A nanobody against the CARD domain of a pig inhibitor of apoptosis

The target was the CARD domain of a putative inhibitor of apoptosis from Sus scrofa, and the binder was a nanobody of 116 residues. All structures and binding outcomes described here were computed, and none was measured.

Target sequence: EPPNDLSLIRKNRMALFQHLTCVLPILDSLLIARVISEQEHDVIKQKTQTSLQARELIDIILVKGNYAATIFKNSLQEIDPMLYKHLFVQQ

Starting nanobody: EVQLVESGGGLVQAGGSLGLSCSASGLIFSLSEMGWYRQAPGKQREFVARIDDSGDTDYADTVKGRFTISRDNAKNTVYLQMNSLKPEDTAVYYCSSLTSDARFYWGQGTLVTVSS

The two are predicted to dock like this:
Amino acid sequence: EPPNDLSLIRKNRMALFQHLTCVLPILDSLLIARVISEQEHDVIKQKTQTSLQARELIDIILVKGNYAATIFKNSLQEIDPMLYKHLFVQQ
Amino acid sequence: EVQLVESGGGLVQAGGSLGLSCSASGLIFSLSEMGWYRQAPGKQREFVARIDDSGDTDYADTVKGRFTISRDNAKNTVYLQMNSLKPEDTAVYYCSSLTSDARFYWGQGTLVTVSS
Repeated sequence: EPPNDLSLIRKNRMALFQHLTCVLPILDSLLIARVISEQEHDVIKQKTQTSLQARELIDIILVKGNYAATIFKNSLQEIDPMLYKHLFVQQ
Repeated sequence: EVQLVESGGGLVQAGGSLGLSCSASGLIFSLSEMGWYRQAPGKQREFVARIDDSGDTDYADTVKGRFTISRDNAKNTVYLQMNSLKPEDTAVYYCSSLTSDARFYWGQGTLVTVSS
């Protein structure tokens, strides 16, 4: 079965924990798209460590499903095209 | 062991220019994508520029037209030429590599300070 955005994020979960550095713009995109609530957004934003923010963001995307995954993918392409290429283009 | 070592950082006046370099060892440089990221005080690290093994480049909108990434495969070195510098460009600049075996590496960084 061909991979979808959600399955690619699940496959690359550990690489995302290690390498995703610019979390807040992606978090804002999910809020604007109404995929996450203001409360979910604020809980993640309050984390003082970027690595904890990244873990929470990825885990929430995996729970929320395919639409959230697509917003994440598109946001990453704009914000960090080197990481985007690594995760979604080169496998 | 992969090592990425940045150099060329320093203090420069607004409107000035500065060239950064990054020497790479322990990887197959000609097959690796190379890049630059930066982190300003109190901010998250952000993408600046990348150059792949074919020489194709990509830049963050905030630096496009002012910064130029290039590579010299004979010297295992990637460069960032920064022109028309602004105080907002003040940051620690990190060299990065996405190697042919799909591993992502970082240097220790070099500080660039742009004074008004």

Numbering runs sequentially along each chain, without an antibody scheme. The site was largely helical, taking in target His19, the stretch from Thr21 to Pro25, Thr50, Gln53 and much of Ile79 to His86.

The starting nanobody used both framework and loops. In the framework, Tyr37 hydrogen-bonded to target Asp80, Phe47 lay against Asp80 and Pro81, Gln44 bonded to Gln53 and the backbone of Val23 and Leu24, and the Arg45 backbone bonded to Thr21. From the loops, Glu33 and Asp52 formed salt bridges with target Lys85, while Glu33, Arg50 and Phe104 rested on Met82. Each candidate was made from the best design so far, the parent, and compared with it.

The first candidate combined Leu98Ser and Arg103Gln in CDR3. Leu98 had rested against target His86, and Arg103 had no consistent contact. In silico, the pair raised affinity greatly and became the parent. Ser98 stayed against His86 and hydrogen-bonded to it and to Gln90, while Gln103 only grazed His86. Binder Tyr37 and Phe47 also reached target Met82, and Gln44 bonded to Thr50. A small hydroxyl plausibly suited the polar histidine, though the two mutations were not separated.

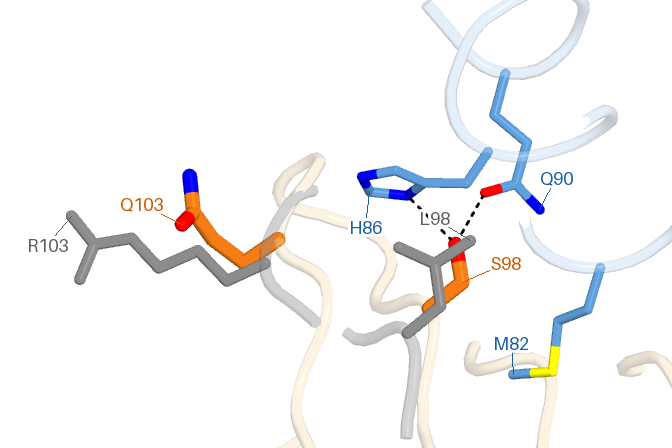
Leu98Ser and Arg103Gln by target Met82, His86 and Gln90, with old side chains gray, new ones orange and target residues blue. Here and below, any dashes link polar atoms that lie close in one sampled model; a bond that most other predictions lack is treated as absent in the text.

Next came Glu33Tyr in CDR1 with Ser97Trp in CDR3. Glu33 had lain on target Met82 and paired with Lys85, whereas Ser97 only brushed Met82. This variant was predicted to bind much worse, and no reliable pose emerged. Losing the charge, adding bulky rings, or both could have been responsible.

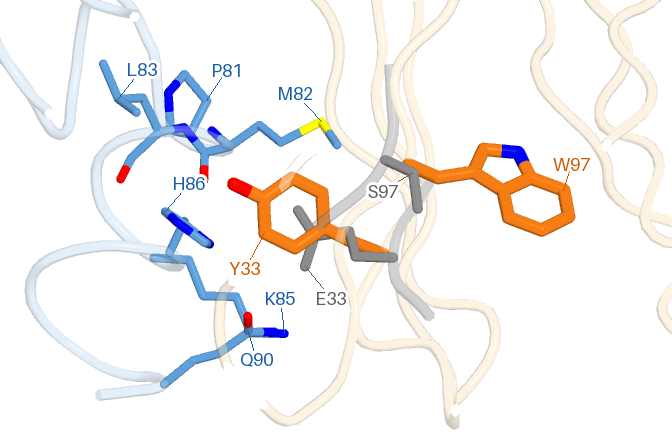
Glu33Tyr and Ser97Trp overlaid on the parent's pose near target Met82, Lys85 and His86.

Glu33Ile changed the same acidic neighbour of target Met82 and Lys85 on its own. The computed outcome against the parent was a large loss, with no dependable placement of the nanobody. Isoleucine might have suited a methionine, but it offered the lysine nothing, suggesting that the salt bridge mattered more than the hydrophobic contact.

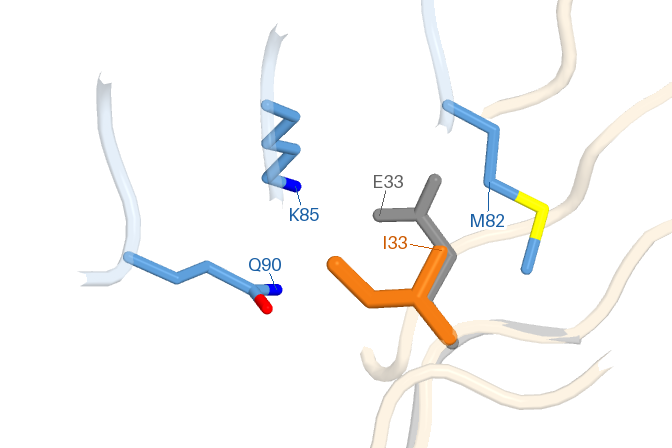
Glu33Ile overlaid on the parent's pose near target Met82 and Lys85.

Glu33Asp shortened that side chain, still resting on target Met82 and bridging to Lys85, by one methylene. It helped predicted binding and was carried forward. Asp33 kept the salt bridge and now lay against Lys85 instead of Met82. The shorter acid may have held its charge in place with less flexibility to lose.

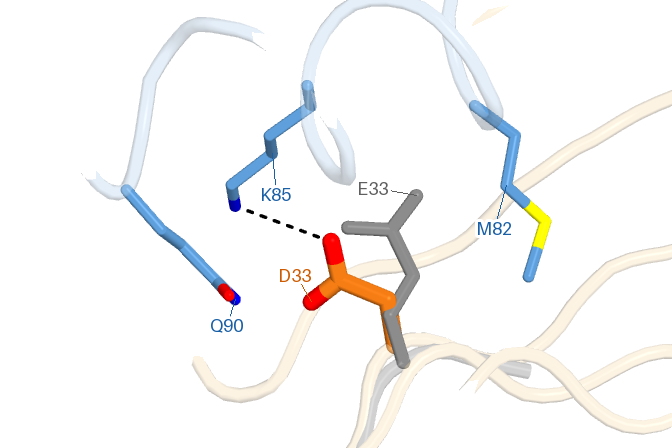
Glu33Asp beside target Met82, Lys85 and Gln90.

Asp33Trp put a large indole in place of the aspartate paired with target Lys85. Under this mutation the modelled interaction was strongly disfavoured, and no convincing complex formed. An aromatic ring can interact with a lysine's positive charge, but here it apparently could not replace a carboxylate.

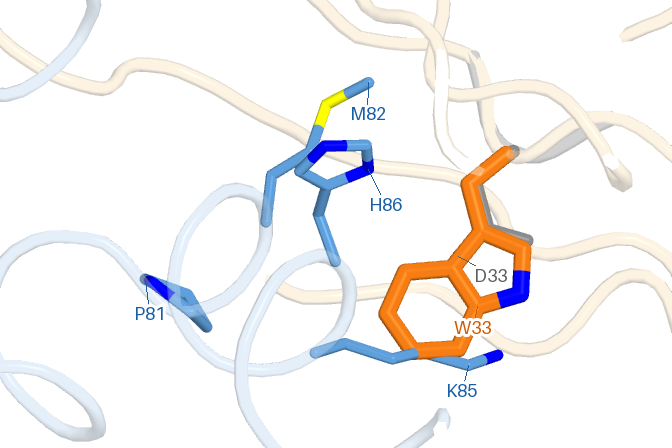
Asp33Trp overlaid on the parent's pose near target Pro81, Met82, Lys85 and His86.

Ser98Val replaced the serine that touched and hydrogen-bonded to target His86. In silico, affinity fell sharply. Val98 contacted Met82 and His86 but could not make the side-chain bond. Binder Trp106 also lost its hydrogen bond to target His19, and Asp33 its packing on Lys85. Extra nonpolar contact seemed a poor exchange for the hydroxyl.

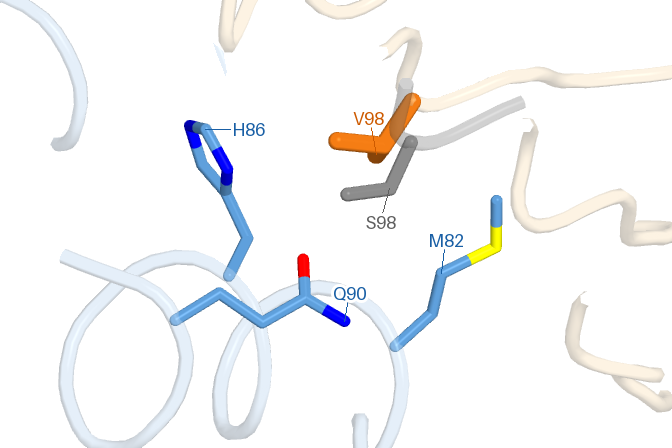
Ser98Val beside target Met82, His86 and Gln90.

Ser98Met offered target His86 a long, flexible side chain in place of its serine partner. This variant was expected to bind far more weakly. Met98 lay against His86 without a hydrogen bond. Binder Asp58 gained a salt bridge to target Lys85, but Asp33 lost its own, Tyr37 came off Met82, and Asp61 approached the like-charged target Glu78. The larger residue probably shifted the surrounding interface.

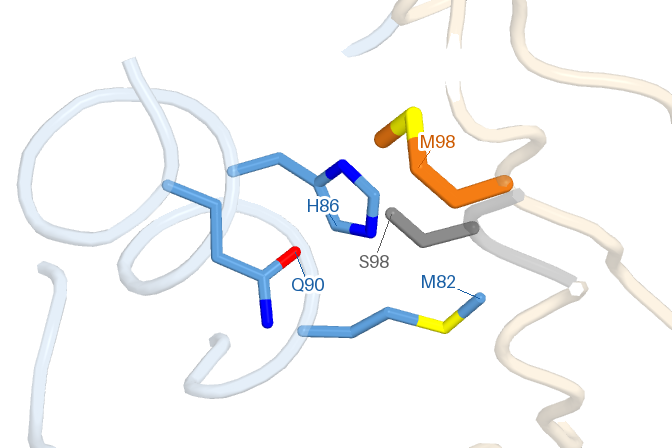
Ser98Met beside target Met82, His86 and Gln90.

Gly35Val added a branched side chain at the end of CDR1, where glycine had made only glancing contact with target Met82. The predicted result was a heavy loss, without a trustworthy pose. Glycine may have left room for the methionine, although valine could also have disturbed the nanobody itself.

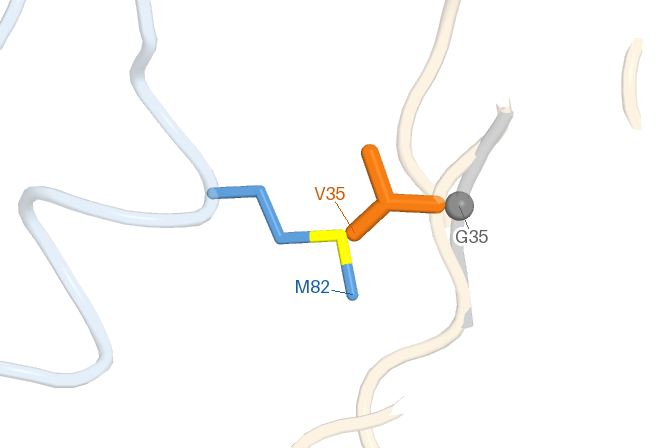
Gly35Val overlaid on the parent's pose near target Met82.

Asp33Asn turned the acid that lay against target Lys85 and bridged to it into an amide. It hurt computed binding badly and left the pose unresolved. Since asparagine has almost the same size and shape as aspartate, this was strong evidence that the position needed the negative charge itself.

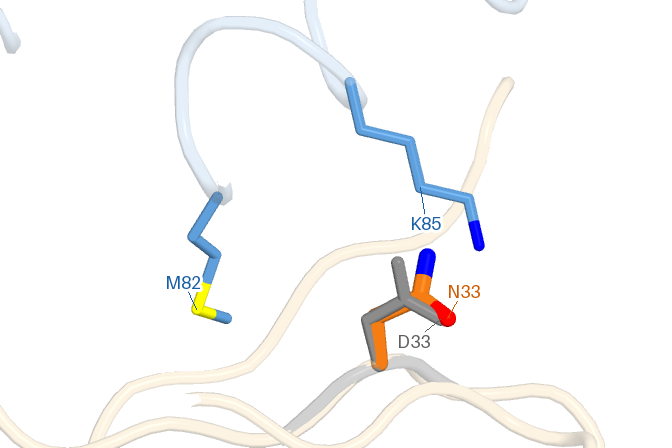
Asp33Asn overlaid on the parent's pose near target Met82 and Lys85.

Leu31Ser changed a CDR1 residue with no persistent target contact. The modelled interaction was favoured, and this candidate became the parent. Ser31 made no persistent contact either, so the contacts did not explain the gain. An indirect effect on the loop carrying Asp33 was one possibility.

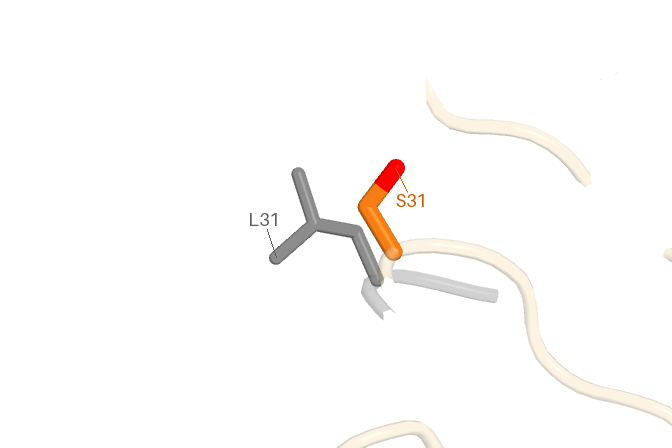
Leu31Ser, with no target residue near enough to be drawn.

Ser98Pro placed a ring where serine had hydrogen-bonded to target His86. In silico it lowered affinity, though less drastically than valine or methionine had. Pro98 touched Met82 and His86, the backbone of binder Thr99 bonded to His86, and Asp58 paired with Lys85. However, Asp52 lost Lys85, Trp106 lost its bond to His19, and Gln44 came off Cys22. The new backbone bond may have partly compensated for the missing hydroxyl.

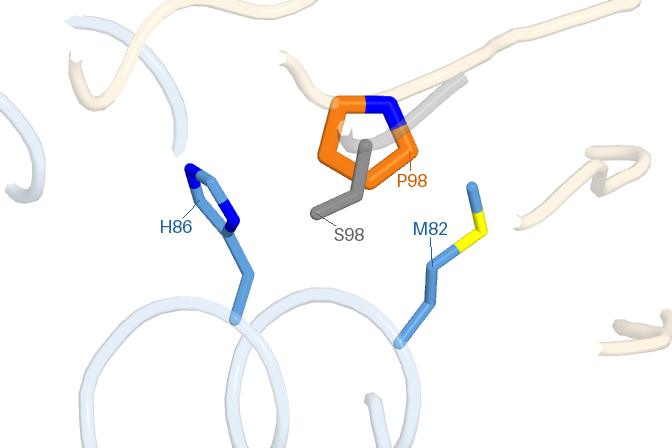
Ser98Pro beside target Met82 and His86.

Phe104Val shrank the CDR3 residue that lay against target His19, Met82, Leu83 and His86. The variant was predicted to bind much less well and had no credible pose. Valine was presumably too small to span a patch that the phenyl ring had covered across separate helices.

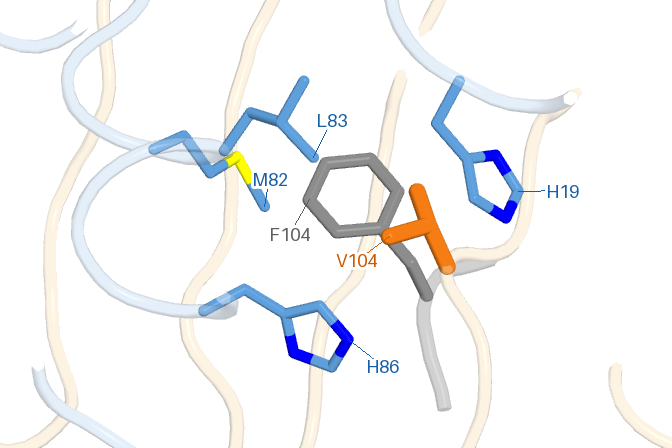
Phe104Val with target His19, Met82, Leu83 and His86.

Ser97Met lengthened a residue that only skimmed target Met82. The computed outcome was a wash, and the parent was retained. Met97 did no more than skim Met82 either, so its extra length probably went somewhere other than the interface.

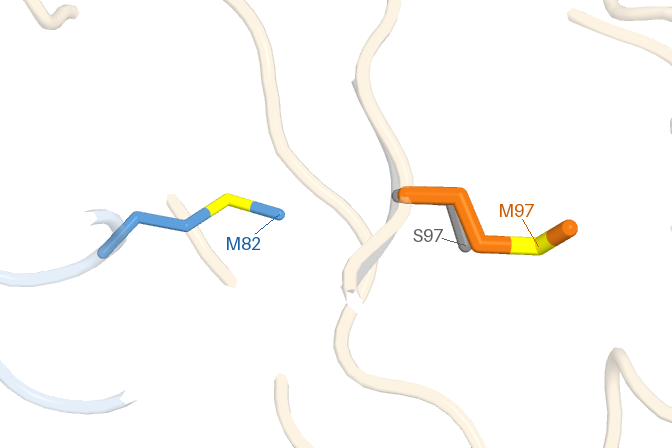
Ser97Met near target Met82.

Asp33Leu and Ser98Leu together replaced the salt bridge to target Lys85 and the serine's bond to His86. The pair severely hurt predicted binding, and the nanobody adopted a different pose. Leu33 lay on Met82 and His86, while Leu98 contacted Ala15, His19, His86 and Leu87 and bonded to His86 through its backbone. The new hydrophobic contacts apparently did not repay the lost polar ones, though neither mutation's share could be isolated.

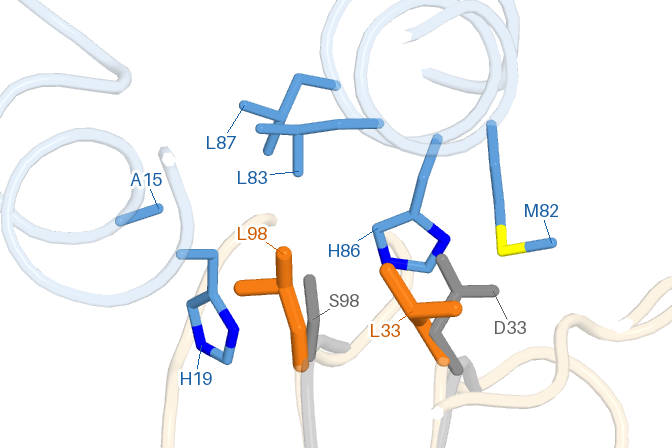
Asp33Leu and Ser98Leu, with the parent overlaid on the new pose, by target Ala15, His19, Met82, Leu83, His86 and Leu87.

Asp33Pro substituted proline for the aspartate bridging to target Lys85. The modelled interaction was heavily disfavoured, with no well-defined complex. Proline may have strained the loop, but the missing charge was a sufficient explanation, as for the other neutral residues tried there.

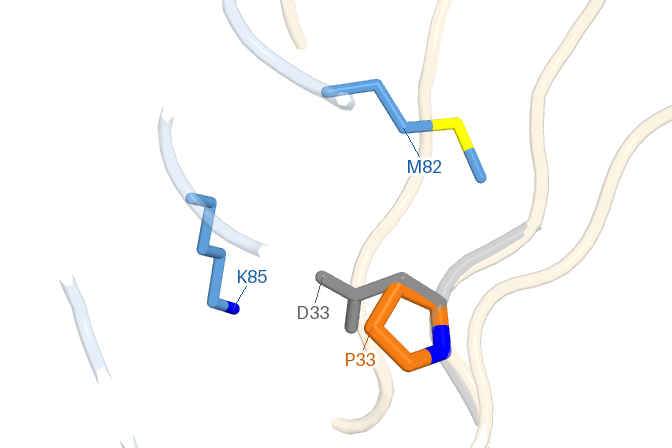
Asp33Pro overlaid on the parent's pose near target Met82 and Lys85.

Met34Tyr enlarged a CDR1 residue in only marginal contact with target Met82. In silico, affinity was about unchanged, and the parent stayed. Tyr34 remained marginal, while binder Asp33 gained contact with Met82 and Asp58 lost contact with Pro81. This position usually points into a nanobody's core, which may explain why it mattered little.

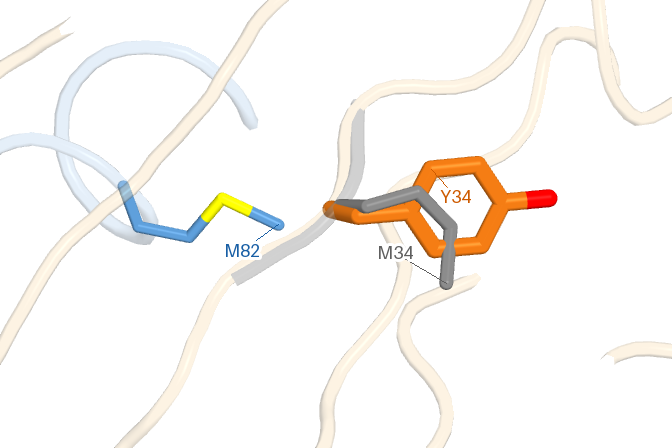
Met34Tyr near target Met82.

The best design was therefore the Leu31Ser candidate, which also carried Glu33Asp, Leu98Ser and Arg103Gln. It was predicted to bind far better than the starting nanobody, with a confidently modelled interface.

Final nanobody: EVQLVESGGGLVQAGGSLGLSCSASGLIFSSSDMGWYRQAPGKQREFVARIDDSGDTDYADTVKGRFTISRDNAKNTVYLQMNSLKPEDTAVYYCSSSTSDAQFYWGQGTLVTVSS

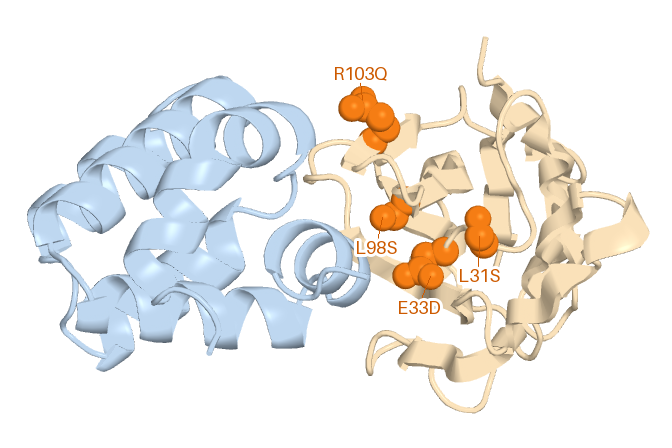
The final complex, with the target pale blue, the binder pale orange and side chains that differ from the start as orange spheres.

Taken together, the predictions favoured an acid at binder position 33 facing target Lys85, preferably aspartate, with Asp52 as a further partner. At position 98 they favoured serine, small and able to hydrogen-bond to target His86, over every nonpolar residue tried. They also favoured keeping the large ring of Phe104 against target His19, Met82, Leu83 and His86, and glycine at 35 beside Met82. Serine at 31 helped for unclear reasons, Gln103 was never tested alone, and positions 34 and 97 tolerated tyrosine and methionine respectively without benefit.

The framework supplied much of the remaining interface: Tyr37 and Phe47 around target Asp80 to Met82, Gln44 and Arg45 along Thr21 to Leu24, and Trp106 at His19. These were never mutated, so their importance rested on the modelled contacts alone. What the predictions argued against was neutralising position 33, shrinking Phe104, filling the space at Gly35, or trading the polar contacts with Lys85 and His86 for hydrophobic bulk.